The starting design is a nanobody modelled against a clan AA aspartic protease from the TACK group, and it meets the target with its framework as well as its CDR loops. Nothing here rests on binding measurements; every structure and effect is predicted.

Target: MILPRFIGLTPAIELIIKNPFTGRAYPERGSVVAIIDTGYEGFLLIPSDVFDTTFGELESERRELILADGRKVRSRGVFGETILEPYVVDGFIETVEGVNEFVVGAEFLESFKLELDYCTKTARLELCPQHLLY

Starting nanobody: QVQLVESGGGMVQPGGSLRLSCAASGFTISTYSMSWVRRAPGKGPEWVSTIRSRNGRIDYADSVKGRFTISRDNAKNTLYLQMNSLKPEDTALYYCAKLSGGFPPNSSYWGQGTQVTVSS

In silico complex, binder last:
Amino acid sequence: MILPRFIGLTPAIELIIKNPFTGRAYPERGSVVAIIDTGYEGFLLIPSDVFDTTFGELESERRELILADGRKVRSRGVFGETILEPYVVDGFIETVEGVNEFVVGAEFLESFKLELDYCTKTARLELCPQHLLY
Amino acid sequence: QVQLVESGGGMVQPGGSLRLSCAASGFTISTYSMSWVRRAPGKGPEWVSTIRSRNGRIDYADSVKGRFTISRDNAKNTLYLQMNSLKPEDTALYYCAKLSGGFPPNSSYWGQGTQVTVSS
Repeated sequence: MILPRFIGLTPAIELIIKNPFTGRAYPERGSVVAIIDTGYEGFLLIPSDVFDTTFGELESERRELILADGRKVRSRGVFGETILEPYVVDGFIETVEGVNEFVVGAEFLESFKLELDYCTKTARLELCPQHLLY
Repeated sequence: QVQLVESGGGMVQPGGSLRLSCAASGFTISTYSMSWVRRAPGKGPEWVSTIRSRNGRIDYADSVKGRFTISRDNAKNTLYLQMNSLKPEDTALYYCAKLSGGFPPNSSYWGQGTQVTVSS
């Protein structure tokens, strides 16, 4: 079970980003704070400089990403891993111009039950039971 | 000891098909996410497809969607990649990889690769 914290009104988790094909990780020490945004349909959105440092050796793939205002932008991304102790979660990690935050989206959350309590500013993130068997 | 042995590569004409196999030992294939990754001459590693241990979700690179199918046979502890409608740009050394995202989490690992060559 993971206990996200609130940064103002935004729930967030700490994670490490890993390139499973080279072994490179970001950050080299500690973790980064990623906000949870269920309005982002993807897996993980990261700043471009982090993307290039961590995944620059991989051939990236472009995909369309629909922003909250309905505009379509082109992302570039690769398949990678995140370490969310004690779990490792994998998916498509991508970037777009102008992104300054780490954003966890709906594809990341597919394996989890997310509970948010705005009255107490508490949150819980639990791996779905059927995934504990595999 | 984790071991991954790829096979099934070869030469094929454009439009042809191949089925790659990845025999795994030292771990149970169903407990970890498994990927196919390829390296074409002069290029870096390119992710092709992943089948996840958790919900069995499958993802493909856009360049192979509709043409390639990843699967696994848990009884044989073997991962497969069925490649149809092959193109010259699919020419590459294909690796299977065990990702660390499983239960319990573990180190990633990959094999030696099998060569696929698509030419007339």

Numbering is sequential along each chain and follows no antibody scheme. The binder's Val37 and Trp110 rest on target Phe21, while its Trp47, Thr50 and Leu99 gather around target Phe79. Framework residues Gly44 and Pro45 hydrogen-bond through their backbone to target Glu59. From the loops, Ser33 and Arg52 engage target Asp90, Ser100 engages target Glu81, and Arg57 forms salt bridges with Glu107 and Glu110 on a target helix.

The first step is L99F in CDR3, and its predicted effect is that binding gets neither stronger nor weaker. Leucine lies against target Pro20 and Phe79. Phenylalanine keeps both and also reaches Phe21, but the extra contact brings no evident gain, so Leu99 stays.

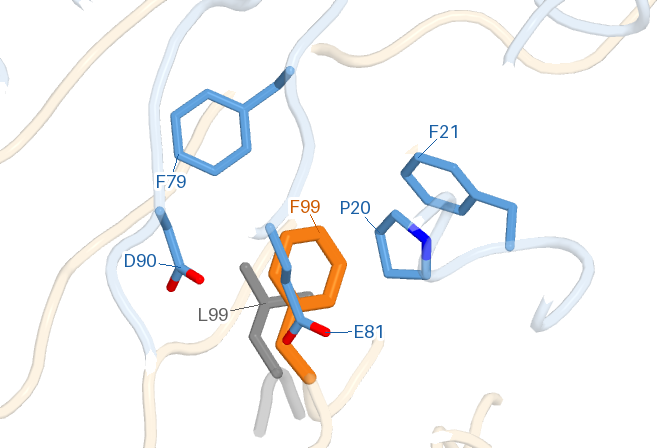
L99F beside target Pro20, Phe21 and Phe79, with the old side chain gray, the new one orange and target residues blue. These views use one predicted model apiece and draw its polar contacts as dashes; a bond that most other predictions lack is treated as absent in the text.

The CDR3 variant G101I is set against the baseline, and its computed binding is far inferior. Gly101 only grazes target Glu81 and Val88, and with isoleucine the nanobody cannot be placed reliably. The loop may need glycine's flexibility or lack room for a branched side chain. Gly101 stays.

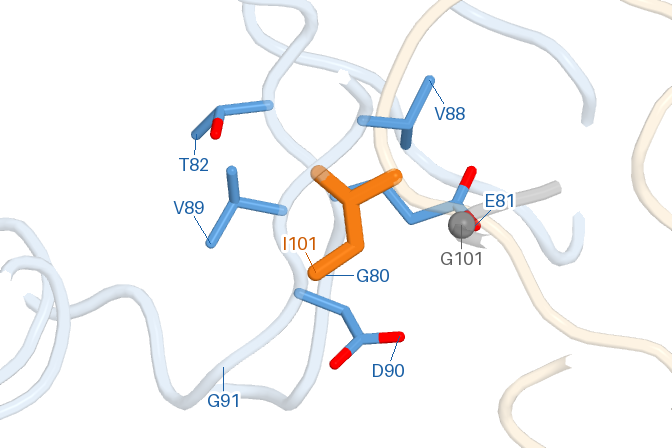
G101I laid onto the earlier pose, near target Glu81 and Val88.

Under R52I in CDR2, predicted binding is worse. Arg52 leans on target Phe79 and holds Asp90 through a salt bridge and a hydrogen bond to its backbone. The variant's pose is uncertain, but an isoleucine side chain can supply neither polar interaction, which probably explains the loss. Arg52 is kept.

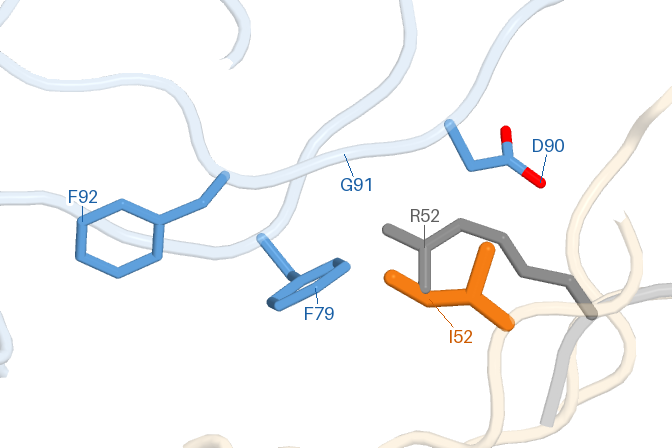
R52I beside target Phe79 and Asp90.

In the variant combining S53G in CDR2 with L99R and P105E in CDR3, modelled recognition of the target is far poorer. Beforehand, Ser53 brushes target Tyr134, Leu99 sits on Pro20 and Phe79, and Pro105 has no consistent partner. Afterwards no dependable pose emerges. This step cannot apportion the blame, and all three substitutions are dropped.

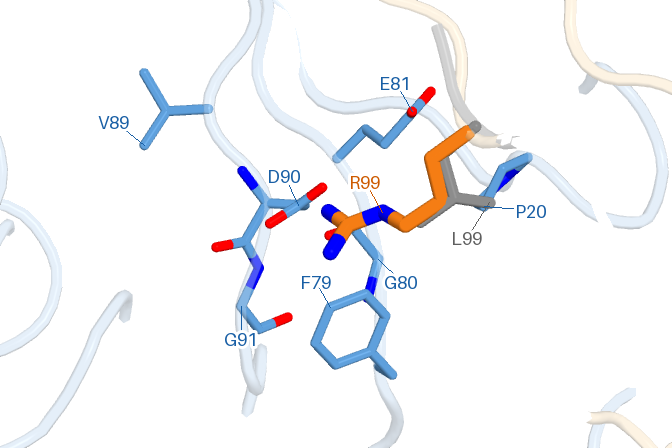
L99R from the combined variant, laid onto the earlier pose near target Pro20 and Phe79.

When S100I is introduced into the baseline's CDR3, predicted binding declines sharply. Ser100 hydrogen-bonds to target Glu81 through both backbone and side chain. Isoleucine removes the hydroxyl and would put hydrocarbon beside a carboxylate, a plausible reason why no convincing complex forms. The serine remains.

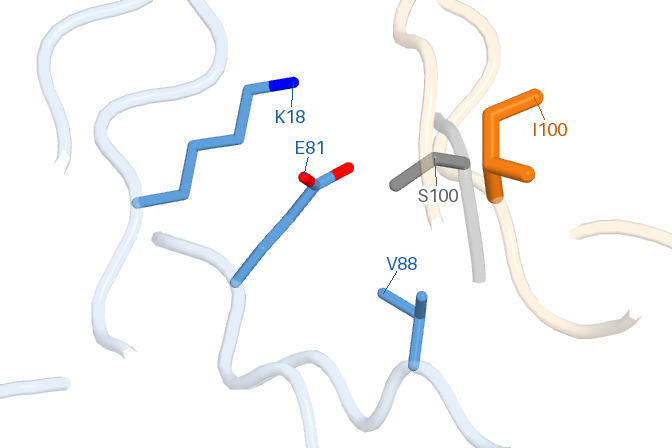
S100I beside target Lys18, Glu81 and Val88.

The expected effect of L99R alone is that binding gets much weaker. Leucine's fit against target Pro20 and Phe79 gives way to an unsettled pose, suggesting that this nonpolar patch tolerates a charge poorly despite the acids nearby. The substitution is discarded, and it could by itself account for the earlier combined loss.

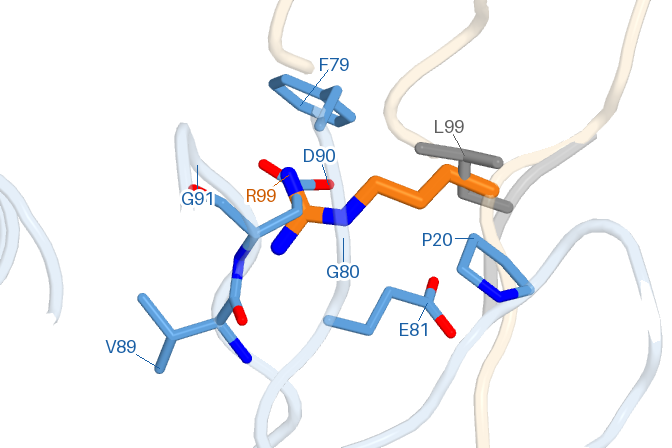
L99R laid onto the earlier pose, near target Pro20, Phe79 and Glu81.

Compared with the baseline, the CDR1 variant S35Y shows inferior predicted binding. Ser35 just reaches target Phe79, and the tyrosine variant has no trustworthy placement. A large ring may crowd the binder residues already surrounding Phe79. Ser35 stays.

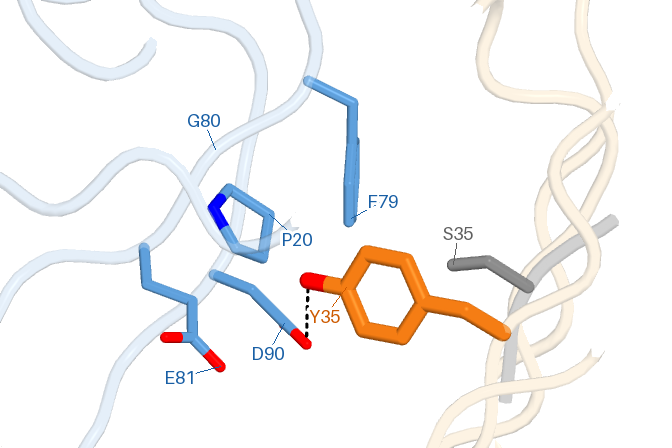
S35Y beside target Pro20 and Phe79.

Under R54N in CDR2 together with G102R in CDR3, computed binding is better. Arg54 lies against target His131, whereas asparagine only skims Gln130, His131 and Leu133. Gly102 has no lasting contact, whereas arginine reaches target Tyr134. That added contact may help, but neither substitution is tested alone. Both enter the baseline.

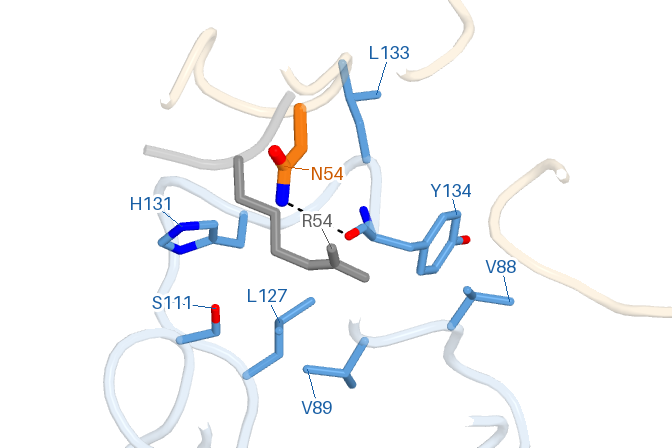
R54N near target His131, Leu133 and Tyr134.

In the L99M variant, predicted recognition of the target is better. In the current baseline Leu99 touches target Pro20, Phe21 and Phe79, while methionine touches Pro20 and Phe79, so the contacts do not explain the gain. A flexible, unbranched nonpolar chain may simply fit more comfortably than leucine or phenylalanine. Met99 is carried forward.

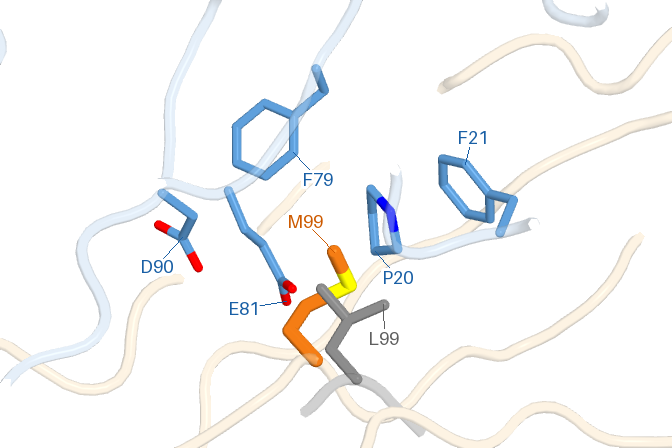
L99M beside target Pro20, Phe21 and Phe79.

When N54D is introduced, modelled binding declines. Asn54 now hydrogen-bonds to target Ser111 and rests on His131, and aspartate retains only a light touch on each. Binder Arg52 gains a hydrogen bond to Ser111 but loses its salt bridge with target Asp90, and binder Lys65 comes close to the like-charged target Arg63. The cost may lie partly in these indirect shifts. Asn54 is retained.

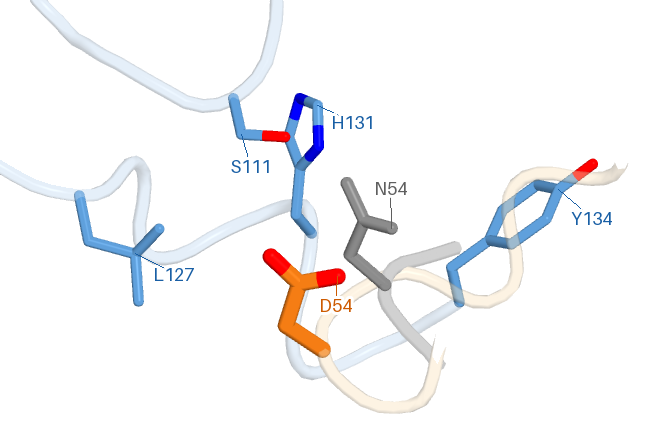
N54D beside target Ser111 and His131.

The predicted effect of R102P is that binding gets stronger. Arg102, by now lying against target Tyr87, gives way to a proline whose backbone hydrogen-bonds to that of Val88. Binder Phe103 also settles onto target Pro86 and Tyr87, and binder Pro105 onto Val88. Proline restricts backbone motion and probably holds CDR3 in a shape that suits this target strand. Pro102 joins the baseline.

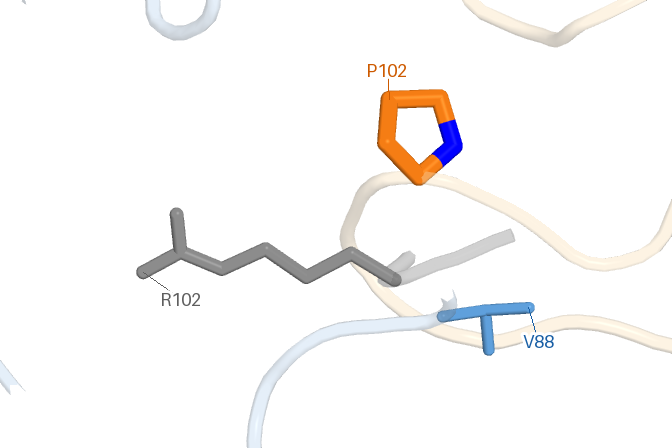
R102P beside target Val88, with the old binder laid onto the new pose.

The variant carrying M99R and F103S is set against this baseline, and its computed binding is far inferior. Met99 covers target Pro20 and Phe103 covers Pro86 and Tyr87; with polar replacements, no reliable pose is found. The result agrees with the earlier arginine at position 99, leaving the share of F103S unknown. Neither is kept.

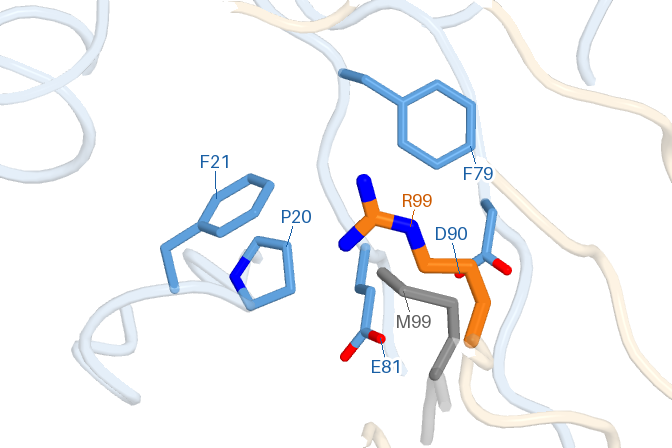
M99R beside target Pro20, Phe21 and Phe79.

Under N54D, now tried with Pro102 present, predicted binding is far worse. Asparagine's contact with target Leu133 is exchanged for a hydrogen bond to Ser111. CDR3 picks up contacts with target Ile83 and Glu85, but Pro102 loses its backbone bond to Val88 and Phe103 leaves Tyr87. An acid at position 54 again seems to disturb interactions elsewhere, perhaps because target Ser111 adjoins the acidic Glu110. The baseline is unchanged.

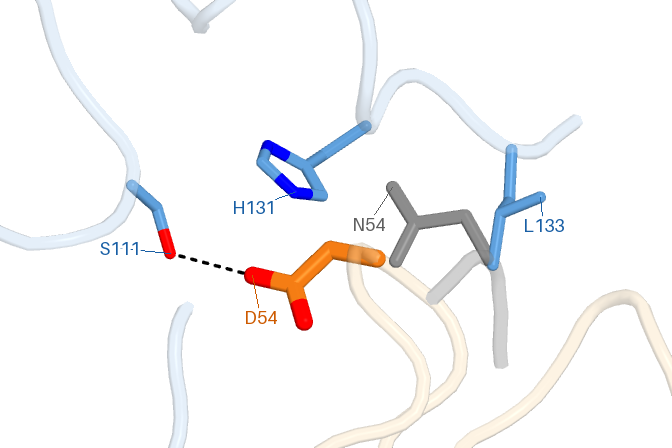
N54D near target Ser111, His131 and Leu133, with the old binder laid onto the new pose.

In the variant combining N54R and N55R in CDR2 with S108A in CDR3, modelled recognition is better. Arg54 keeps asparagine's contact with target Leu133. Asn55 only brushes Gln130 and His131, whereas Arg55 lies against Tyr134. Ala108 gives up serine's hydrogen bond to the backbone of target Pro20. Arginine's long reach and flat guanidinium suit an aromatic partner and may outweigh that loss, though no substitution is isolated. All three are carried forward.

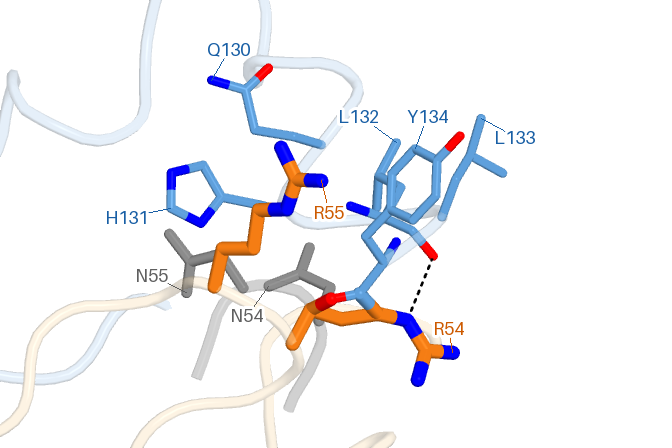
N54R and N55R beside target His131, Leu133 and Tyr134.

When N106E is introduced into CDR3, predicted binding declines. Asn106 has no regular partner, while glutamate hydrogen-bonds through its backbone to target Lys18. The loop gains contacts with target Phe21, Ile83 and Glu85, but Met99 leaves Glu81 and Pro102 loses its bond to Val88. The new contacts apparently do not repay those losses, and Asn106 stays.

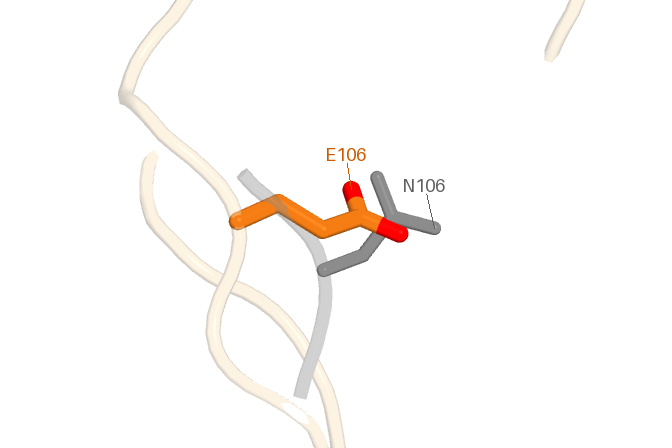
N106E, with no target residue close enough to be drawn.

The expected effect of R55K in CDR2 is that binding stays about the same. Arginine rests on target Tyr134, whereas lysine only grazes Gln130. The tyrosine contact therefore seems dispensable, and any benefit at this position may come from the positive charge both share. Arg55 remains.

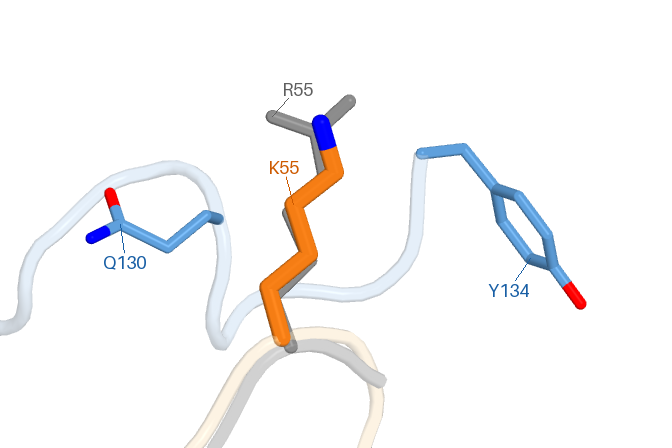
R55K beside target Gln130 and Tyr134.

The best design overall carries N55R, L99M, G102P and S108A, with position 54 back at its original arginine. Its predicted binding is far better than that of the start, and its interface is modelled with confidence.

Final nanobody: QVQLVESGGGMVQPGGSLRLSCAASGFTISTYSMSWVRRAPGKGPEWVSTIRSRRGRIDYADSVKGRFTISRDNAKNTLYLQMNSLKPEDTALYYCAKMSGPFPPNSAYWGQGTQVTVSS

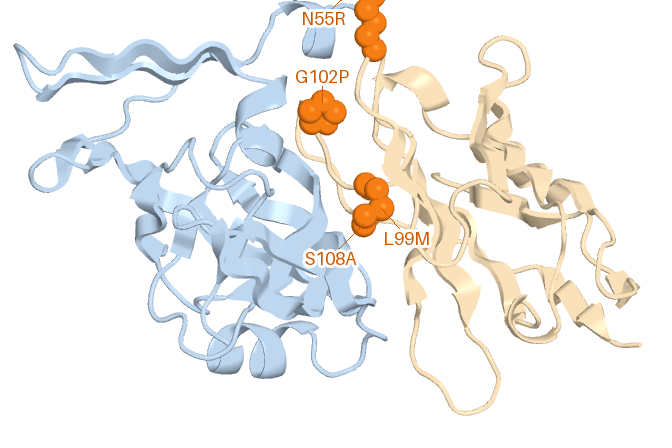
The whole final complex, with the target pale blue, the binder pale orange and side chains that differ from the start as orange spheres.

The predictions favor a binder that covers the target's nonpolar Pro20, Phe21 and Phe79 with Val37, Trp47, Thr50, Trp110 and a hydrophobic residue at 99, where methionine does best of those tried. The surrounding acids call for polar partners: Ser33 and Arg52 for target Asp90, Ser100 for Glu81, Arg57 for Glu107 and Glu110, and the framework backbone for Glu59. In CDR3, proline is favored at 102, bonding to the backbone of target Val88 while Phe103 and Pro105 lie along Pro86 to Val88. Arginine or asparagine serves at binder position 54, and arginine or lysine at 55.

The predictions disfavor arginine at 99, aspartate at 54, glutamate at 106, isoleucine at 52, and bulky replacements for Ser35, Ser100 or Gly101. New contacts appear to be a poor trade when they cost the salt bridge to target Asp90 or the backbone bond to target Val88.